# Designing a minibinder against a fungal cupin domain

This site mixes aromatic and aliphatic side chains with charges of both signs. A binder has to cover the greasy parts without stripping charged groups of water and leaving them unpaired.

The target is a (S)-ureidoglycine aminohydrolase cupin domain-containing protein from Chaetothyriales: MPVQHASKIAQYKVPNLPEAGPNVFFGDVLGNKRLTGSYFLLEGPDPSTPPKYPYDESGVLVKGELSIEDETGQKVHLTAGDVFFISEGSTVTFSTPKFALAYKTSNRAHSKL

The starting binder is a helical protein of 75 residues: MTLKEYEAKVNEAMALIKKAGKKGDEARIRELYRGIYAAEDELDPDSSKKEIDELHSKLNKAFKKGLKRAKKVNQ

Co-folded model of the target and the binder:
């Protein structure tokens, strides 16, 4: 389909990612073999440190607040509407004192393709 | 929804989180917590940010306490 969409309700229905912990929710919602859109939801206070990024990723915070710390020690603090970019090869730690919801786009194939 | 209605949902969620904590039900606690942020999407956009932040602070305290209790029950 030339245009894909997902209801905003999908952002609260992404599955738990158990290997990351009970507080981490993530799922692909649209895309193709080159680009994938996903929702990421983090419940504080436990942080999430994914494996080294095998792709580039751009995102926007939809709700709440999110801190991202990279391997250089740089830490950025985001609120709703703020955008971020994570380069392939980066190691980052996501954290929030309460709740964070982001939409992300990554240069990888959609998991259901 | 009005801020007053949202506050009522927060208070109800806090009570249910406490009950779920006593049962060791971490998944239910997290579901109730997420439910409040989902309900906030229906909140009147002109609602006081200060009052919303105060409600979030109360909710967060109940959430942390509920999770601590549930983890102890599951030990």
């Amino acid at each position: 389909m030339p245009v894909q969409h997902a209801s905003k309700i999908a952002q609260y229905k992404v599955p738990n990612l158990p290997e990351a912990g009970p507080n981490v929710f993530f799922g692909d919602v649209l895309g193709n073999k080159r680009l994938t859109g996903s929702y990421f939801l983090l419940e504080g206070p436990d942080p999430s440190t994914p494996p080294k990024y095998p792709y580039d990723e751009s995102g926007v915070l939809v709700k709440g607040e999110l801190s991202i710390e990279d391997e250089t020690g740089q830490k950025v603090h985001l609120t709703a509407g703020d955008v971020f970019f994570i380069s392939e090869g980066s190691t980052v730690t996501f954290s929030t004192p309460k709740f964070a919801l982001a939409y992300k786009t990554s240069n990888r194939a959609h998991s259901k393709l | 929804m009005t801020l007053k209605e949202y506050e009522a949902k927060v208070n109800e969620a806090m009570a249910l989180i406490k009950k779920a904590g006593k049962k060791g039900d971490e998944a239910r606690i997290r579901e109730l917590y997420r439910g409040i942020y989902a309900a906030e999407d229906e909140l009147d956009p002109d609602s006081s940010k200060k009052e919303i932040d105060e409600l979030h602070s109360k909710l967060n305290k109940a959430f942390k306490k509920g999770l601590k209790r549930a983890k102890k029950v599951n030990q």

Every structure and every verdict on binding here is computed, not measured. Replacements are always in the binder, and each round is compared with the working design, the best so far.

## Round 1

p.Glu40Gln neutralizes a helix 2 residue that grazes target Lys63. The result is a predicted loss, with no reliable pose. Even a loosely placed acid may help by attracting the lysine.

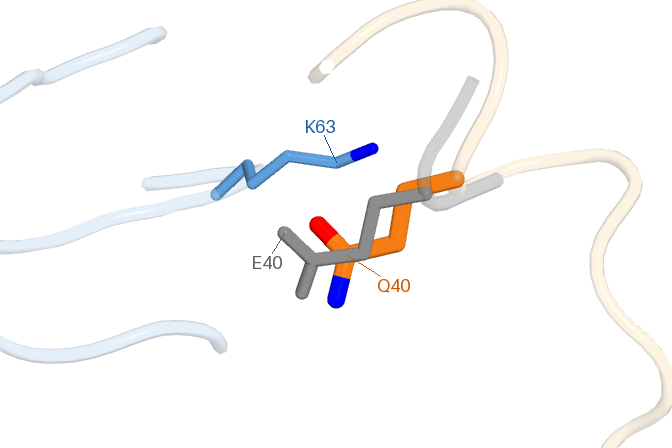
p.Glu40Gln beside target Lys63, with the old side chain gray, the new one orange and target residues blue. These views use one predicted model apiece and draw its polar contacts as dashes; the description keeps to bonds found in a majority of the models.

## Round 2

p.Glu40Met puts a nonpolar chain at the same spot near target Lys63. A large predicted loss follows, and the pose is uncertain. Methionine offers neither charge nor good hydrogen bonding, which may explain why it fares worse than glutamine.

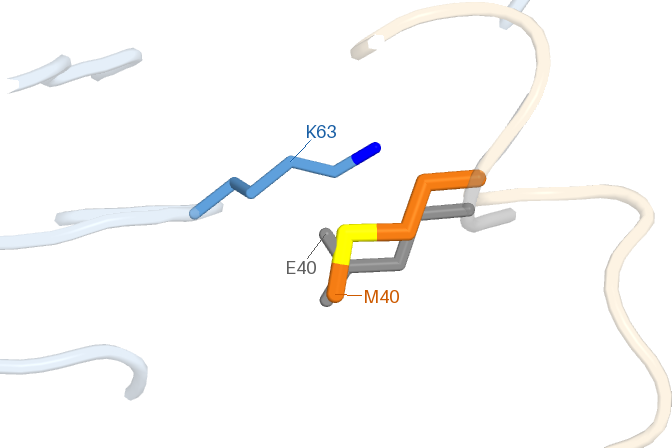
p.Glu40Met near target Lys63.

## Round 3

p.Arg34Trp + p.Tyr37Asp + p.Ala38Phe reworks the middle of helix 2. Arg34 lies against target Phe25 and Leu41 and forms a salt bridge with target Glu43. Tyr37 contacts target Lys63 and Phe99 and has a backbone hydrogen bond to target Tyr12, which Ala38 also touches.

The trio brings a large predicted loss. No dependable pose emerges, and lost charge pairing cannot be separated from added bulk as the cause.

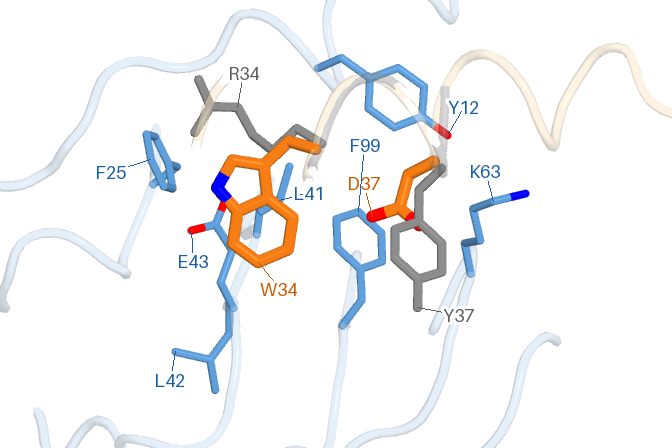
p.Arg34Trp and p.Tyr37Asp overlaid on the earlier pose, with target Tyr12, Phe25, Leu41, Glu43, Lys63 and Phe99.

## Round 4

p.Asp41Arg reverses a charge that pairs with target Lys63. The aspartate also rests against target Tyr12 and hydrogen-bonds to it. The predicted loss is large, and the binder cannot be placed reliably. Repulsion between arginine and lysine is a plausible cause.

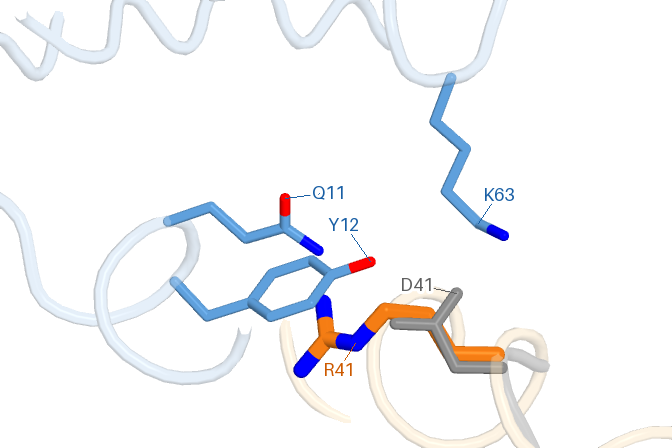
p.Asp41Arg overlaid on the earlier pose, near target Gln11, Tyr12 and Lys63.

## Round 5

p.Arg34Gln + p.Asp53Thr + p.Phe63Leu alters a partner of target Glu43 and two helix 3 residues. Asp53 has no lasting contact, and Phe63 only brushes target Glu43 and Gly44. This is a large predicted loss, without a trustworthy pose. The missing salt bridge is a suspect, though it is not tested alone.

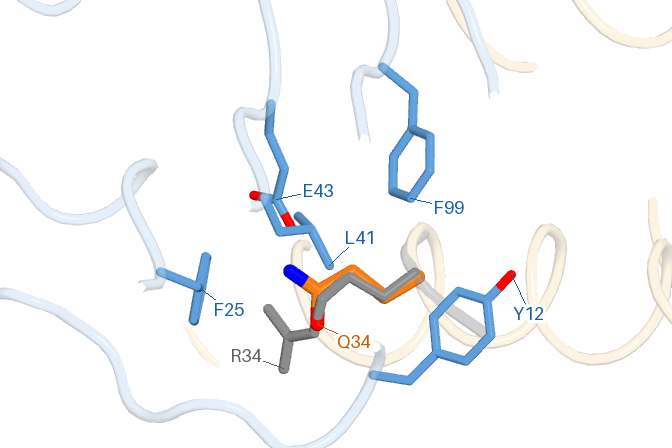
p.Arg34Gln overlaid on the earlier pose, among target Tyr12, Phe25, Leu41, Glu43 and Phe99.

## Round 6

p.Tyr37Met replaces the ring that sits against target Lys63 and Phe99. It gives a predicted gain and enters the working design.

Met37 keeps those contacts and the backbone hydrogen bond to target Tyr12, and now also nestles against that tyrosine. Binder Tyr33 loses its hydrogen bond to the backbone of target Lys98. A flexible nonpolar chain probably fits between the target's aromatics better than a rigid ring.

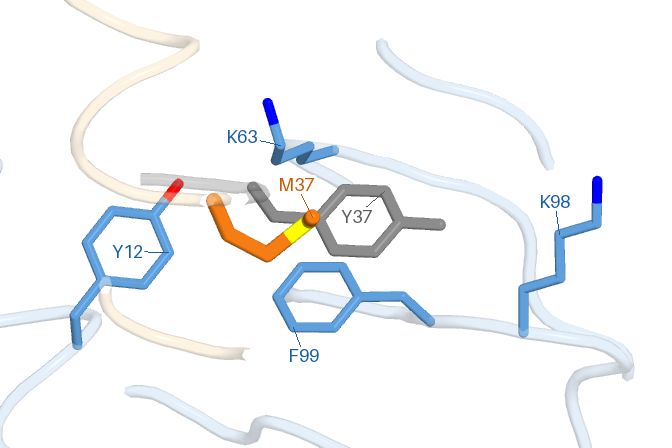
p.Tyr37Met with target Tyr12, Lys63, Lys98 and Phe99.

## Round 7

p.Asn60Phe + p.Phe63Met + p.Lys64Met changes helix 3. Asn60 touches target Lys98, Phe63 skims target Glu43 and Gly44, and Lys64 has no regular partner. Together they yield a large predicted gain, and all three are carried forward.

Phe60 covers target Gly44 and Lys98, Met64 reaches target Pro45, and Met63 makes no persistent contact. Binder Met37 trades its packing against target Tyr12 and Lys63 for a backbone hydrogen bond to that lysine. Nonpolar cover over the glycine-proline loop likely helps, but no single replacement can take the credit.

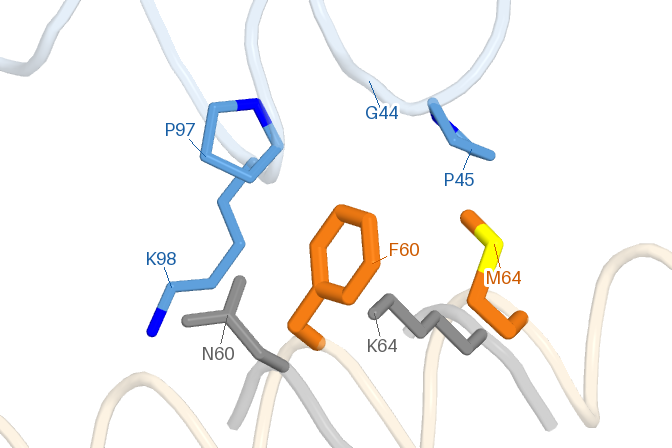
p.Asn60Phe and p.Lys64Met with target Gly44, Pro45, Pro97 and Lys98.

## Round 8

p.Asp53Glu + p.His56Glu + p.Gly66Ala changes three helix 3 residues, none in regular contact with the target. The combination is dropped after a large predicted loss.

Glu53 forms a salt bridge with target Lys98, Glu56 grazes the same lysine, and Ala66 stays out of contact. Binder Met37 regains packing and a backbone hydrogen bond with target Tyr12. These contacts do not explain the loss.

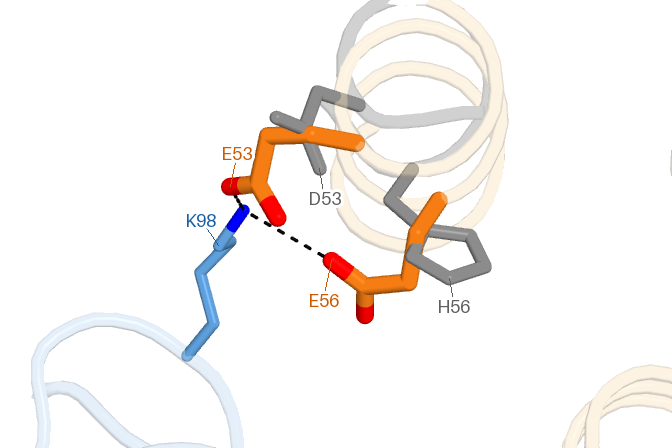
p.Asp53Glu and p.His56Glu near target Lys98.

## Round 9

p.Glu26Gln + p.Arg34Thr + p.Phe60Leu changes the uninvolved Glu26, the arginine paired with target Glu43, and the ring over target Gly44 and Lys98. The outcome is a large predicted loss.

The binder docks differently, with Thr34 against target Tyr12 and Lys13, Leu60 against target Leu41, Glu43 and Phe99, and Gln26 still unengaged. The old side chains at 34 and 60 may have helped fix the orientation.

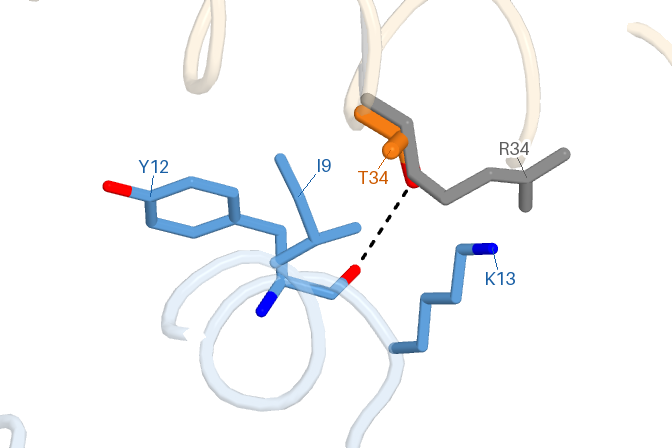
p.Arg34Thr with the old binder laid onto the new pose, near target Ile9, Tyr12 and Lys13.

## Round 10

In p.Met37Glu + p.Asp41Glu + p.Met64Phe, the outgoing Met37 touches target Phe99 and Lys63, Asp41 engages target Tyr12 and Lys63, and Met64 rests on target Pro45. A large predicted loss results, with no settled pose. Burying an acid at 37 could be costly, though the other replacements may contribute.

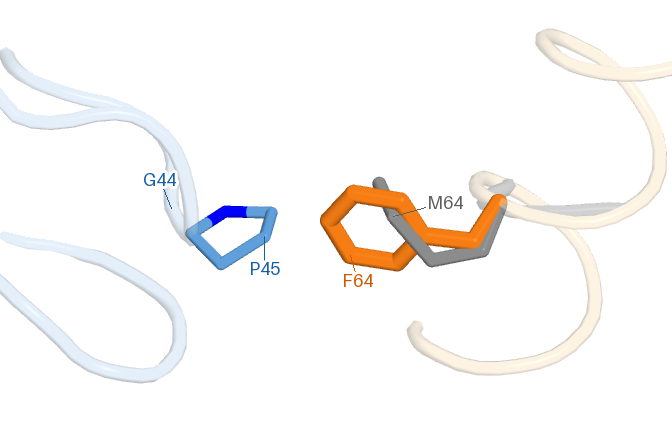
p.Met64Phe overlaid on the earlier pose, beside target Gly44 and Pro45.

## Round 11

p.Glu40Gln returns in a design where Glu40 forms a salt bridge with target Lys63. This time the predicted loss is large, and the pose is unresolved. The acid probably matters more now that it pairs directly with the lysine.

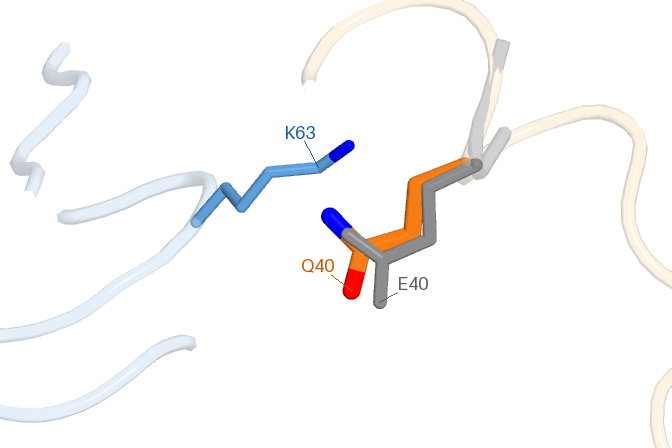
p.Glu40Gln overlaid on the earlier pose, next to target Lys63.

## Round 12

p.Ala38Glu + p.Glu40Arg + p.Ser57Ala replaces a contact with target Tyr12, a salt bridge to target Lys63 and a hydrogen bond to target Lys98, respectively. The set incurs a large predicted loss and has no credible pose. Arginine facing lysine is one of several possible causes.

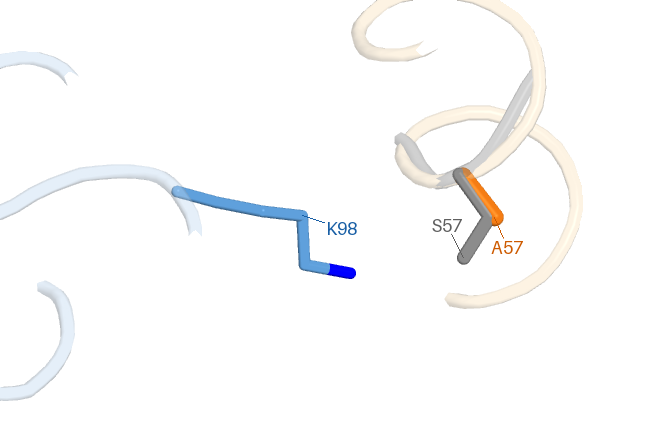
p.Ser57Ala overlaid on the earlier pose, near target Lys98.

## Round 13

p.Glu40Gln + p.Asp41Leu + p.Asp53Glu removes both acids paired with target Lys63, along with Asp41's hydrogen bond to target Tyr12, and lengthens the idle Asp53. A predicted gain makes this the working design.

Binder Leu41 settles against target Lys8, Ile9 and Tyr12. Gln40 lies along target Lys63 and hydrogen-bonds to it, while Glu53 takes over the salt bridge. Binder Met37 again leans on target Tyr12 and Lys63, giving up its backbone bond to the lysine. Gln40 loses twice alone, so it may be tolerated here because another acid serves the lysine and leucine adds nonpolar contact.

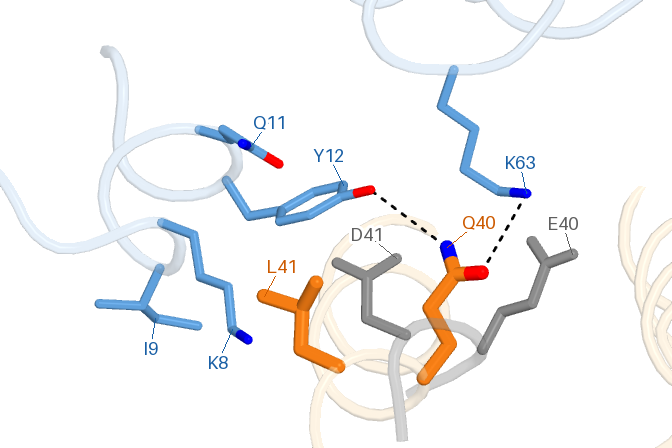
p.Asp41Leu and p.Glu40Gln with target Lys8, Ile9, Gln11, Tyr12 and Lys63.

## Round 14

p.Arg34Met replaces only the arginine that lies across target Phe25 and Leu41 and pairs with target Glu43. The predicted loss is large, with no reliable docking. Methionine can mimic arginine's hydrocarbon stem, so the missing charged tip is the likely problem.

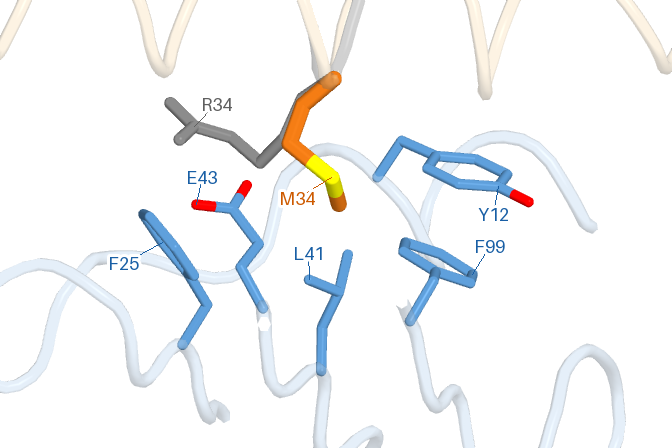
p.Arg34Met overlaid on the earlier pose, with target Tyr12, Phe25, Leu41, Glu43 and Phe99.

## Round 15

p.Arg34Leu offers a branched chain to the same target Phe25, Leu41 and Glu43. It produces a large predicted loss and an uncertain pose. Nonpolar contact apparently cannot substitute for the salt bridge.

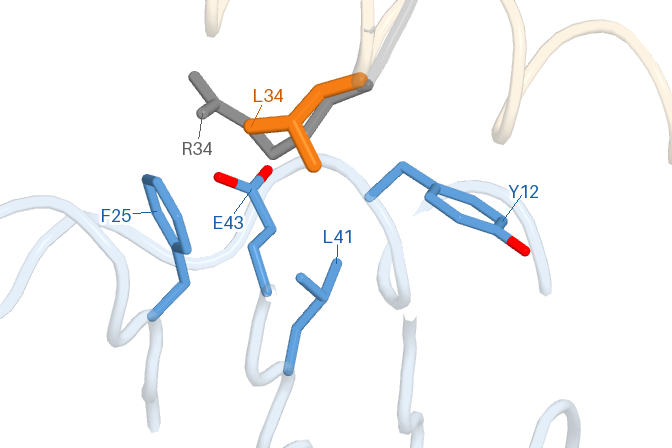
p.Arg34Leu overlaid on the earlier pose, with target Tyr12, Phe25, Leu41 and Glu43.

## Round 16

p.Met37Gln makes the side chain among target Tyr12, Lys63 and Phe99 polar. A large predicted loss ensues, and no pose is convincing. The two residues are similar in length, so the cost of burying an amide is the likelier reason.

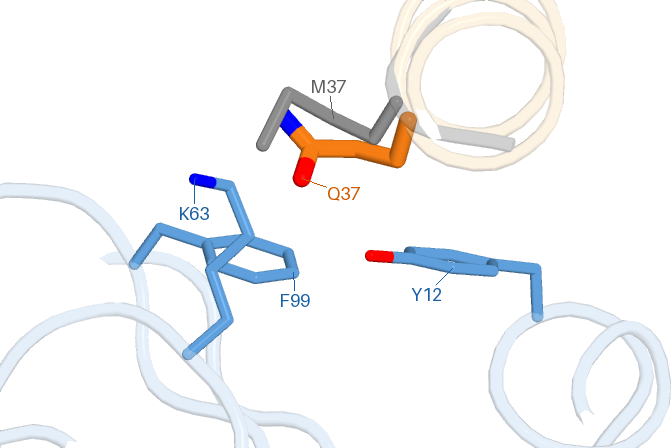
p.Met37Gln overlaid on the earlier pose, among target Tyr12, Lys63 and Phe99.

## Round 17

p.His56Glu puts an acid where histidine only brushes target Lys63. It earns a predicted gain and is kept.

Glu56 forms a salt bridge with the lysine, Glu53 loses its own, and Gln40 keeps its hydrogen bond but not its packing. Position 56 may be the better place for the acid. In round 8, with different companions, the same replacement points toward target Lys98, so context seems to matter.

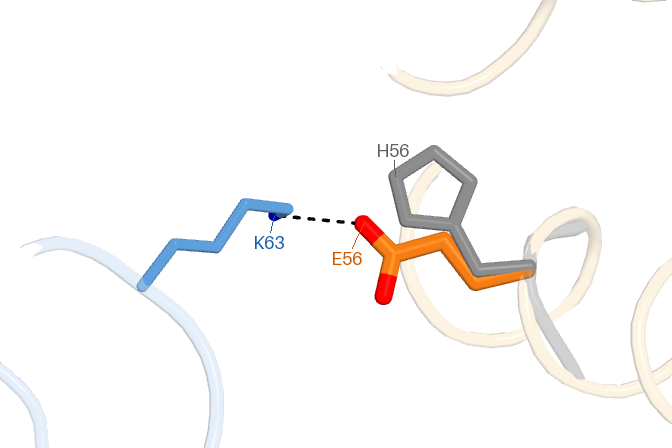
p.His56Glu beside target Lys63.

## What this target wants

The round 17 design is the best overall, a large predicted gain over the start with a confidently modelled interface: MTLKEYEAKVNEAMALIKKAGKKGDEARIRELYRGIMAAQLELDPDSSKKEIEELESKLFKAMMKGLKRAKKVNQ

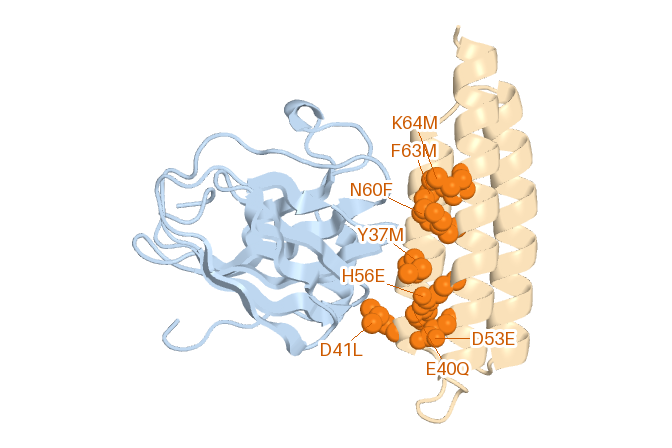
The final complex, with the target pale blue, the binder pale orange and side chains that differ from the start as orange spheres.

On helix 2, the predictions favor arginine at 34, lying across target Phe25 and Leu41 and pairing with target Glu43. Binder Arg30 and Tyr33, never varied, also contact that acid. Position 37 does best with flexible, nonpolar methionine between target Tyr12 and Phe99. Binder Leu41, introduced as part of a group, covers the target helix at Lys8, Ile9 and Tyr12, next to the small Ala38.

Target Lys63 appears to want an acidic partner, here binder Glu56, supported by a hydrogen bond from Gln40. Farther along helix 3, binder Ser57 hydrogen-bonds to target Lys98, and the favored set includes nonpolar Phe60 and Met64 over target Gly44 and Pro45.

The predictions argue against giving up binder Arg34, making position 37 strongly polar, pointing arginine at target Lys63, or removing an acid from beside that lysine without supplying another.